# Fitting a nanobody to guanine deaminase

This site on bacterial guanine deaminase poses a mixed chemical problem. Greasy helical side chains lie beside a loop bearing aromatic rings, exposed backbone and an acidic group, so a binder must cover nonpolar surface without stranding polar atoms.

The target sequence: MCKNHAIIDQRMSEVVEFSKEHVNAGGIPFTAFVVNDKGEILGRGVNRVLENNDPTAHAEVEAIRDACKNTNKPHLRGMTLIASGEPCAMCYLNALYSGIGKVLFAADANEAAVHGFDYRSTYSMLADFPTRWPILINKHETKGALEPFKILLEKRTLG

The starting nanobody: QVQLVESGGGLVRPGGSLRLSCAASGSNLRFYTMGWYRQAPGKQRELVARITSLGETVYADSVKGRFTISRDNAKNAVYLQMNSLKPEDTAVYYCNAIDTFNTAIEYWGQGTQVTVSS

The predicted pose of the binder on its target:
């Protein structure tokens, strides 16, 4: 118990220091770690959206990808995401999809917003059904659309 | 591509008023945090006022009570009403937009000159 709190406090300080280093190198103040139940860092991330031309390359997404690569698993069941700034809705969803059991952040979304980084509207927007998002979404009737699904089902039943 | 064009700058006497406008093209401003920054000669650019996509505002201490930022999403524009102008408000004023979905993405206007002089 006490040792877990001390290591988490240390990791929180480190992610904030990492964020400062990233800003000094020209980035924005978003960094993240994925840690296991012993507090060991399995993955690290910084915001790389502009560098990679990847609109999903938020610090949390990068840390989760790094941790999955380093553990050679497509999930992070029960692990903890540690972030310098509170995850936006996309990053929260990514943590959920990966099986992250706990998310800790140093600066919350309201504090980030006061400093010019306001992503709070993403929470309510992504809570709605996709048909209500500002994206034109349609099913396009396509001959044979179910064939790939049937092929996979057939492979699984022949075994 | 978002393009921001400022207007409404000019020469005004101390105590006077000006209203700056920032018109946007290429995207809908409802999805942006909008701001006004200013830069006097030889000084760093500084925040004047910010308005979120939800209408929440933040002001620099030096302008509180004198300046008001507002947005009109239907007109795709943001405004800065500047009252009780002082010589120290003399600067180039820039409109800024920061994407709500990805706050690493931002756009700047070319600026409009405000000069407060006797």
């Amino acid at each position: 118990m006490c040792k877990n709190h001390a290591i988490i406090d240390q990791r929180m300080s480190e992610v904030v220091e990492f964020s400062k280093e990233h800003v000094n190198a020209g980035g924005i103040p978003f960094t993240a770690f994925v840690v296991n139940d012993k507090g060991e860092i399995l993955g690290r991330g910084v915001n790389r959206v502009l560098e990679n031309n990847d609109p999903t390359a938020h610090a949390e997404v990068e840390a989760i990808r790094d941790a999955c690569k380093n553990t050679n698993k497509p999930h992070l069941r029960g692990m903890t995401l540690i972030a310098s700034g509170e995850p936006c809705a996309m990053c929260y969803l990514n943590a959920l999809y990966s099986g992250i059991g706990k998310v800790l952040f140093a600066a919350d979304a309201n504090e980030a917003a006061v400093h010019g980084f306001d992503y709070r509207s993403t929470y309510s927007m992504l809570a709605d059904f996709p048909t209500r998002w500002p994206i034109l979404i349609n099913k396009h009737e396509t001959k044979g659309a179910l064939e790939p699904f049937k092929i996979l089902l057939e492979k699984r039943t022949l075994g | 591509q978002v393009q921001l064009v400022e207007s409404g700058g000019g020469l005004v006497r101390p105590g006077g008023s000006l209203r700056l406008s920032c018109a946007a093209s290429g995207s809908n401003l409802r999805f942006y945090t909008m701001g006004w920054y200013r830069q006097a000669p030889g000084k760093q650019r500084e925040l004047v006022a910010r308005i979120t996509s939800l209408g929440e505002t933040v002001y620099a201490d030096s302008v509180k009570g004198r300046f008001t930022i507002s947005r009109d999403n239907a007109k795709n524009a943001v405004y800065l009403q500047m009252n009780s102008l002082k010589p120290e408000d003399t600067a180039v004023y820039y409109c800024n937009a920061i994407d709500t979905f990805n706050t690493a993405i931002e756009y700047w206007g070319q600026g409009t000159q405000v000069t407060v002089s006797s």

The structures and effects described here are model predictions, plausible but unverified by experiment. Numbering runs sequentially along each chain rather than by an antibody scheme. Every substitution is in the nanobody, and each design is compared with the baseline, the best design so far.

## Around the target's 116–119 loop

Do T33K in CDR1 and S53T in CDR2 together gain affinity? No, predicted affinity drops sharply. The original residues only graze target Asp118 and Ser121, respectively. The variant has no reliable pose, so neither substitution can be singled out.

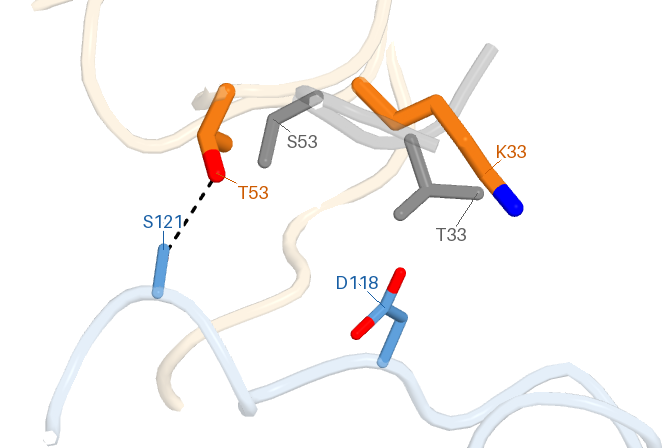
T33K and S53T near target Asp118 and Ser121, with old side chains gray, new ones orange and target residues blue. These views use one predicted model apiece and draw its polar contacts as dashes; the discussion ignores those that don't recur across predictions.

Are T52E in CDR2 and T103I in CDR3 tolerated together? No, predicted affinity falls. Binder Thr52 rests on target Asp118, and binder Thr103 on target Phe117. Glutamate might repel the aspartate, but the model cannot place this variant with confidence.

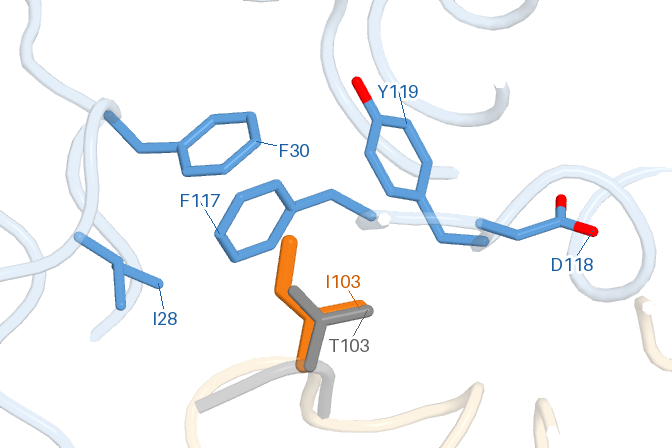
T103I near target Phe30, Phe117 and Tyr119.

Does the CDR3 variant I98R show enhanced affinity? Yes, predicted affinity improves, and it becomes the baseline. Isoleucine barely reaches target Gly116, whereas arginine lies against target Phe117. Its length and flat, cationic tip plausibly suit an aromatic ring.

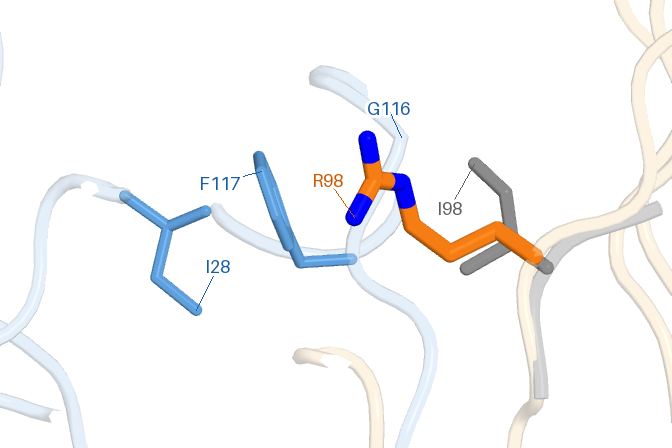
I98R beside target Gly116 and Phe117.

What happens when T33R is introduced? Computed affinity falls. Unlike threonine, arginine packs against target Gly116 and hydrogen-bonds to its backbone, but binder Thr100 loses contact with target Asp118. The new bond may not repay that disturbance.

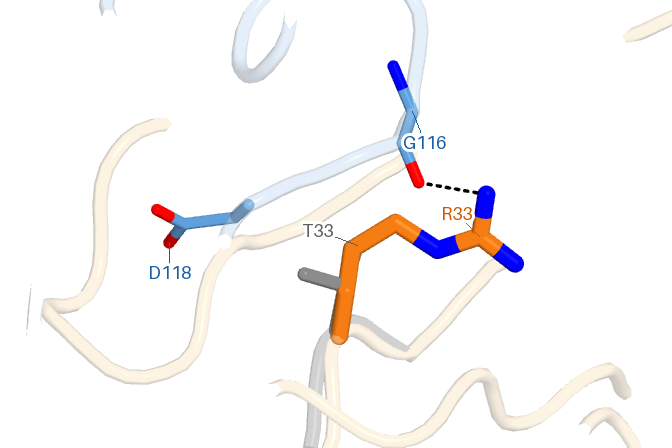
T33R beside target Gly116 and Asp118.

## CDR3 and its neighbors

Is T103L a gain-of-affinity substitution? No, predicted affinity plunges. Leucine keeps threonine's contacts with target Phe117 and Tyr119 and adds target Phe30. However, binder residues 100, 101 and 104 each lose a packing partner, suggesting that the extra bulk shifts CDR3.

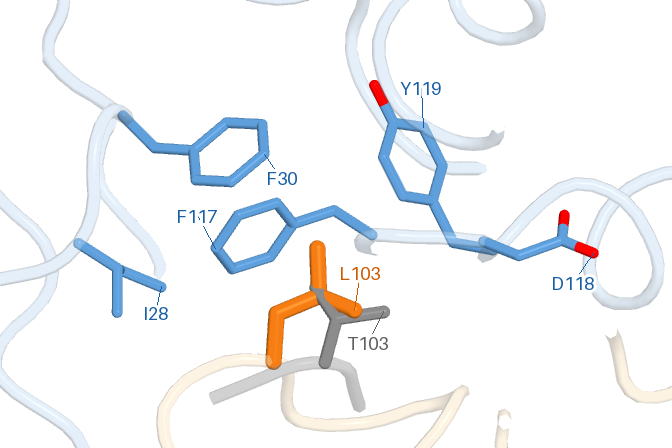
T103L among target Phe30, Phe117 and Tyr119.

Is T100S tolerated? Yes, modelled affinity is essentially unchanged, and the baseline stays. In this CDR3 position, serine trades threonine's packing against target Asp118 for a hydrogen bond to its backbone, apparently an even exchange.

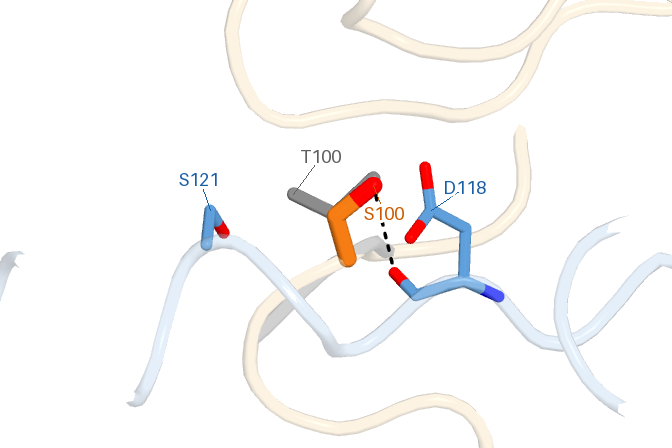
T100S near target Asp118 and Ser121.

Does combining R98Q and A104E in CDR3 enhance affinity? No, predicted affinity is greatly diminished. The pair removes the arginine from target Phe117 and puts a charge where alanine touches target Val49. Either could hurt, and no dependable pose emerges to distinguish them.

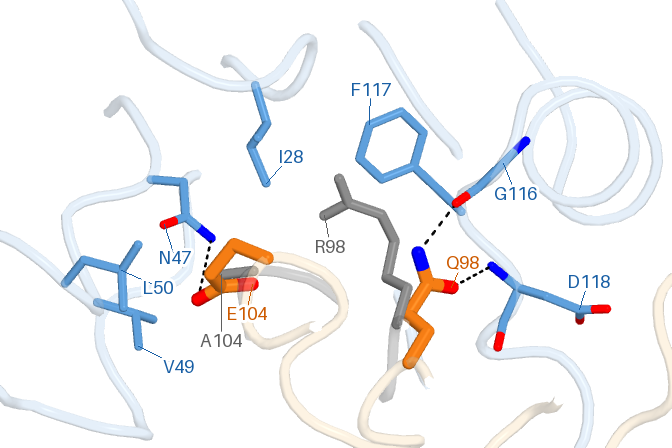
R98Q and A104E with target Val49, Leu50 and Phe117.

What does R50K in CDR2 do to affinity? It falls in the prediction. Arginine hydrogen-bonds to the backbone of target Val114 and packs against target His115 and Gly116. Lysine keeps the charge but only skims this stretch, so shape and hydrogen bonding probably matter more.

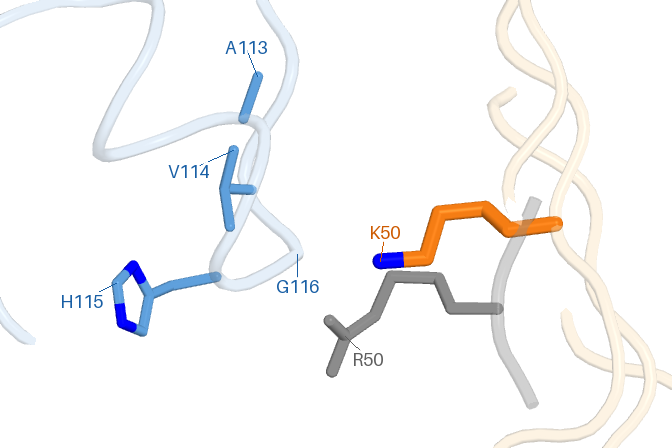
R50K beside target Val114, His115 and Gly116.

Does A104R gain affinity? No, it reduces predicted affinity. Alanine touches only target Val49, while arginine also reaches target Ile28 and Leu50, hydrogen-bonds to target Asn47 and forms a salt bridge with target Glu51. Binder Phe101 loses target Leu126, but the contacts do not readily explain the decline.

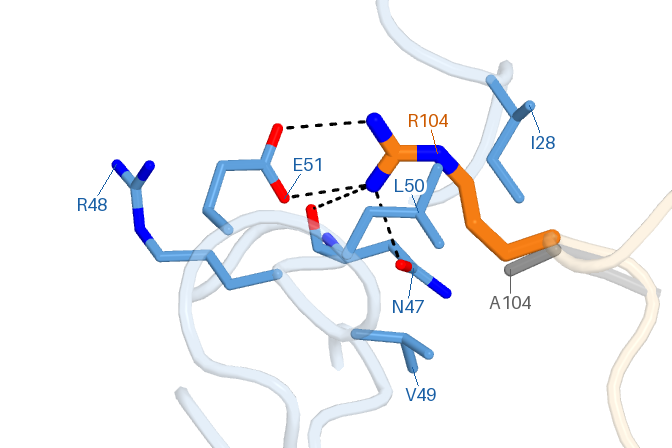
A104R among target Asn47, Val49, Leu50 and Glu51.

## Along the target's 120–125 helix

Is F101T in CDR3 tolerated? Yes, predicted affinity holds about level, leaving the baseline in place. Phenylalanine covers target Thr122, Met125 and Leu126, while threonine merely brushes the first two. The ring seems to contribute less than its contacts suggest.

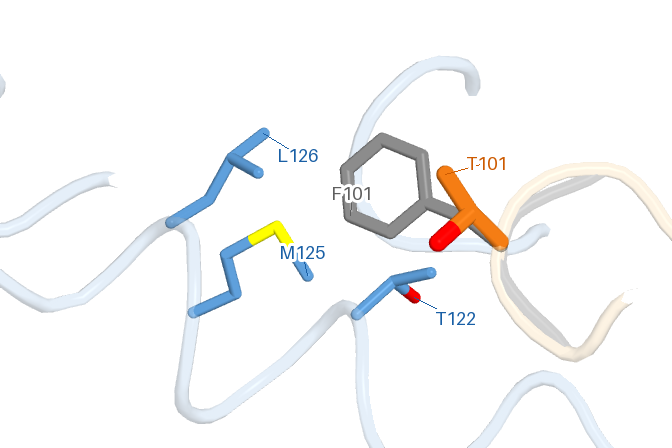
F101T facing target Thr122, Met125 and Leu126.

Does the T100Y variant show enhanced affinity? Yes, computed affinity rises, making this the new baseline. Threonine sits on target Asp118, whereas tyrosine reaches target Met125, whose flexible, sulfur-containing side chain suits an aromatic partner. Binder Phe31 also settles against target Ser121 and Met125, and the backbone of binder Ser53 hydrogen-bonds to target Asp118, so the benefit may be distributed.

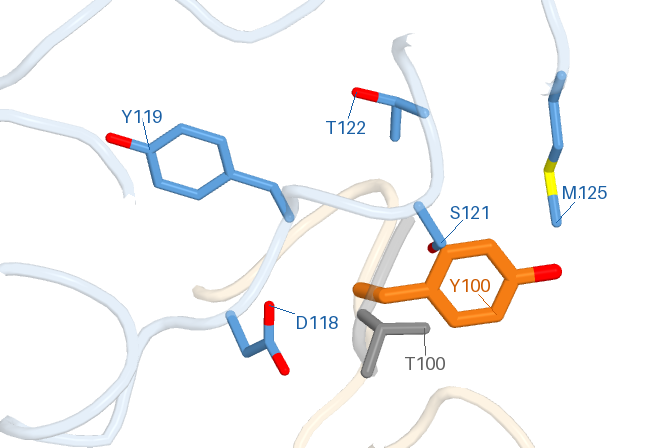
T100Y near target Asp118 and Met125.

## Across the central loop and its flanks

What happens when T52H is introduced? Predicted affinity declines. Threonine now makes only glancing contacts, while histidine packs against target Ala113 and Asp118 and hydrogen-bonds to the latter. Binder Phe31 leaves target Ser121 and Met125, and binder Arg50 leaves target His115, suggesting that the ring displaces useful packing.

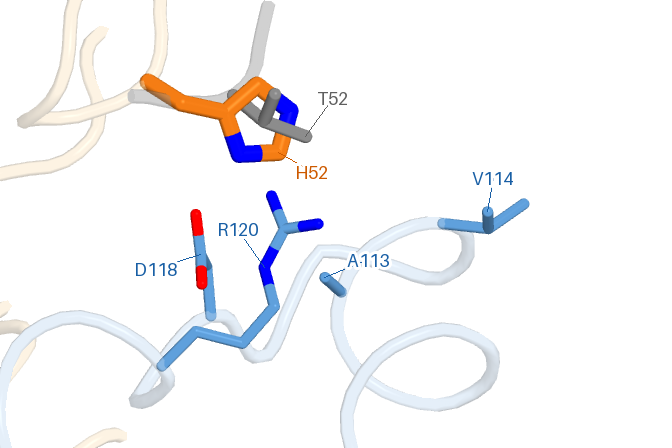
T52H near target Ala113 and Asp118.

Do T33S and S53N together gain affinity? No, the predicted loss is large. Serine at 33 gains a hydrogen bond to target Asp118, but position 53 gives up both of its bonds to that residue for one to target Ser121. Binder Arg50 also loses its bond to target Val114. The rearrangement cannot be assigned to either substitution alone.

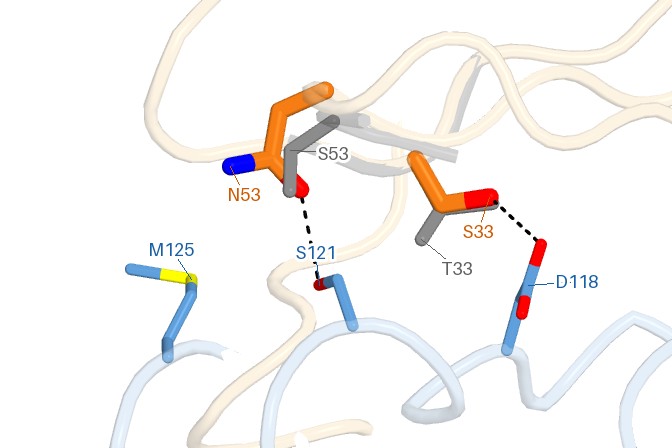
T33S and S53N near target Asp118 and Ser121, with the old binder laid onto the new pose.

Is T103F tolerated? No, modelled affinity drops steeply. The ring retains threonine's contacts with target Phe117 and Tyr119 and adds target Asp118. Next door, binder Asn102 loses its packing on target Val49 and its hydrogen bond to the backbone of target Pro55. As with leucine, bulk here appears to unseat neighbors.

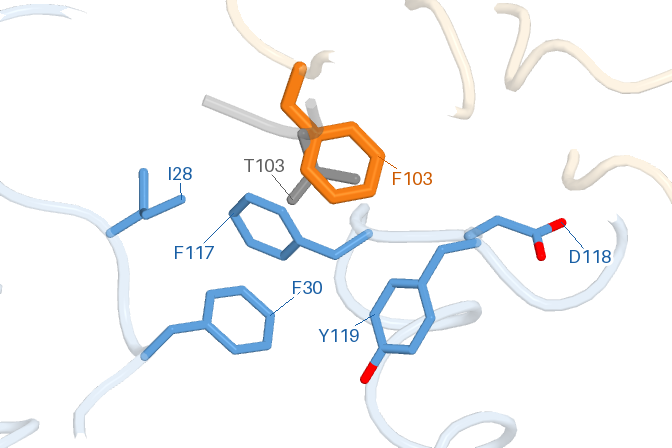
T103F among target Phe117, Asp118 and Tyr119.

Does pairing E56S in CDR2 with T103I enhance affinity? No, predicted affinity is far lower, and the pose is uncertain. Serine cannot reproduce glutamate's salt bridge with target Arg120, and isoleucine enlarges the residue facing target Phe117 and Tyr119. Their separate costs are unknown.

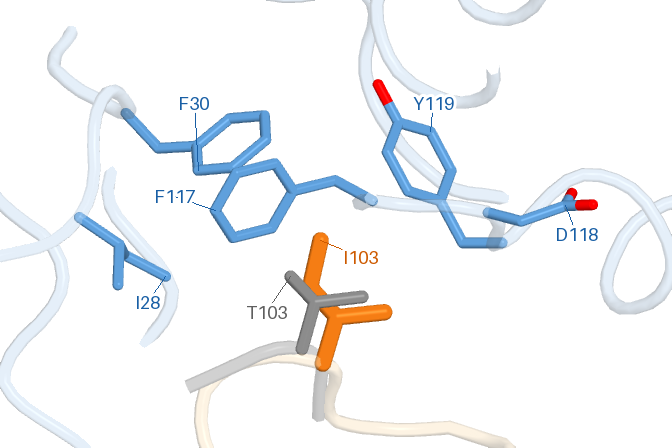
T103I beside target Phe117 and Tyr119.

What follows from T33N? Computed affinity falls sharply. Asparagine turns threonine's marginal contact into a hydrogen bond with the backbone of target Asp118. Meanwhile, binder Ser53 loses its backbone bond to that aspartate, and binder Glu56 ends up near its like charge. A new bond from position 33 again seems to disturb its surroundings.

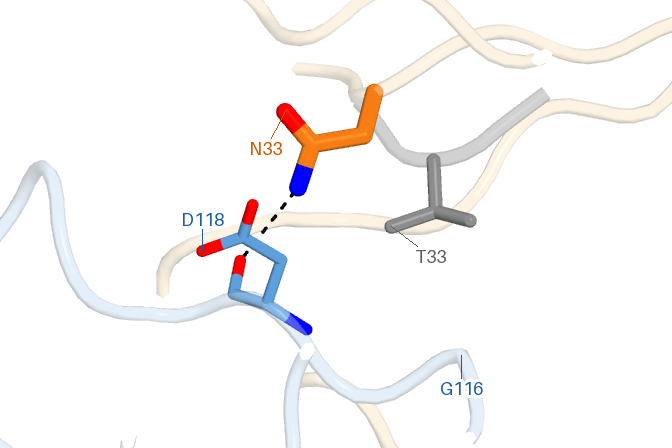
T33N beside target Gly116 and Asp118.

Do F31T in CDR1 and R98F together gain affinity? No, predicted affinity is much reduced. They remove the ring lying on target Ser121 and Met125, along with the arginine that touches target Phe117 and now hydrogen-bonds to the backbone of target Gly116. Without a trustworthy pose, the loss cannot be apportioned.

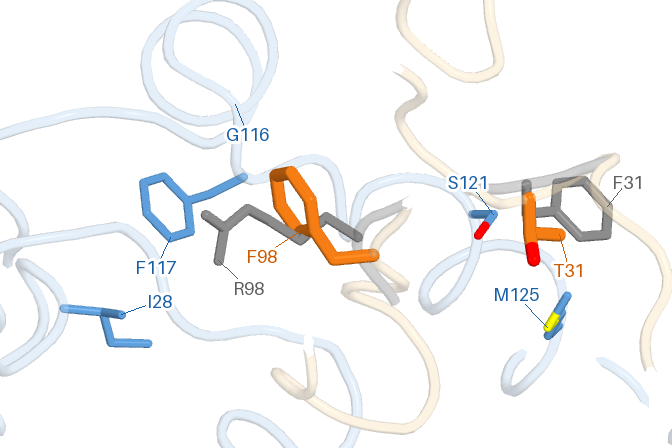
F31T and R98F near target Gly116, Phe117, Ser121 and Met125, with the variant laid onto the earlier design's pose.

Are R50Y and F101R tolerated together? Yes, predicted affinity even improves, and both are carried forward. Tyrosine keeps arginine's backbone bond to target Val114, adds one to target Gly116 and packs along target residues 114–116. Arginine at 101 gives up phenylalanine's helix packing and only grazes target His58 and Thr122. The contacts point toward the tyrosine, but neither substitution is tested alone.

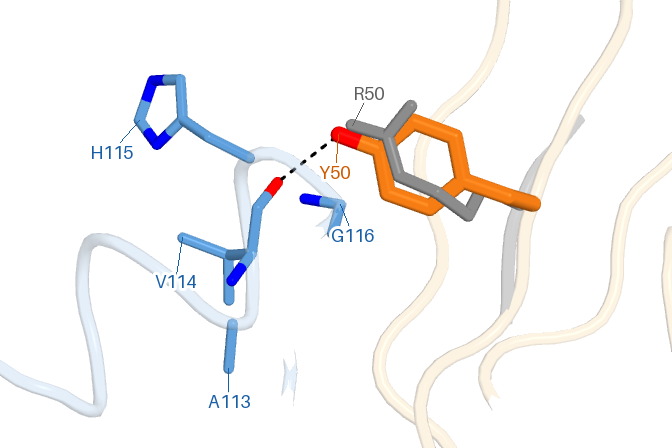
R50Y against target Val114, His115 and Gly116.

## The interface as a whole

The best design overall carries R50Y, I98R, T100Y and F101R. Its predicted affinity is far above that of the starting nanobody, and its interface is modelled with confidence.

Its sequence: QVQLVESGGGLVRPGGSLRLSCAASGSNLRFYTMGWYRQAPGKQRELVAYITSLGETVYADSVKGRFTISRDNAKNAVYLQMNSLKPEDTAVYYCNARDYRNTAIEYWGQGTQVTVSS

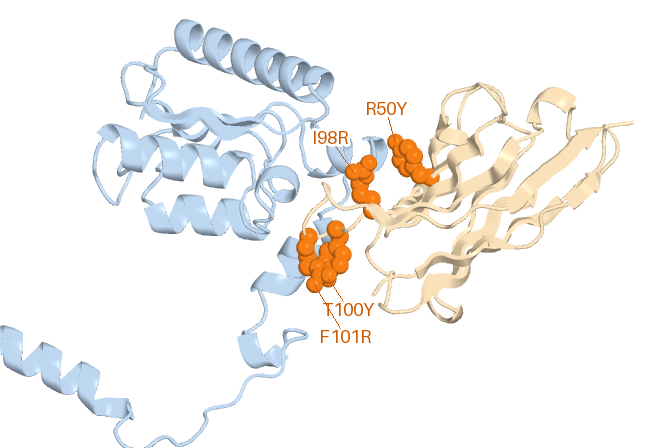
The final complex, with the target pale blue, the binder pale orange and side chains that differ from the start shown as orange spheres.

The predictions favor a binder that grips the backbone of target residues 114–116 and covers the nearby nonpolar side chains. That means a long, flat hydrogen-bond donor at binder position 50, arginine at 98 against target Phe117, and tyrosine at 100 against target Met125. Position 101 appears more forgiving.

The best model also retains binder Phe31 on target Ser121, binder Ser53 bonded to target Asp118, binder Glu56 paired with target Arg120, and binder Asn102 bonded to target Pro55 and His58. None of these four is tested in isolation.

The predictions also favor keeping threonine at binder positions 33, 52 and 103, and alanine at 104. Avoid adding bulk there, especially at 103, or chasing an extra hydrogen bond from 33. On this surface, a new contact often comes at the expense of those its neighbors already make.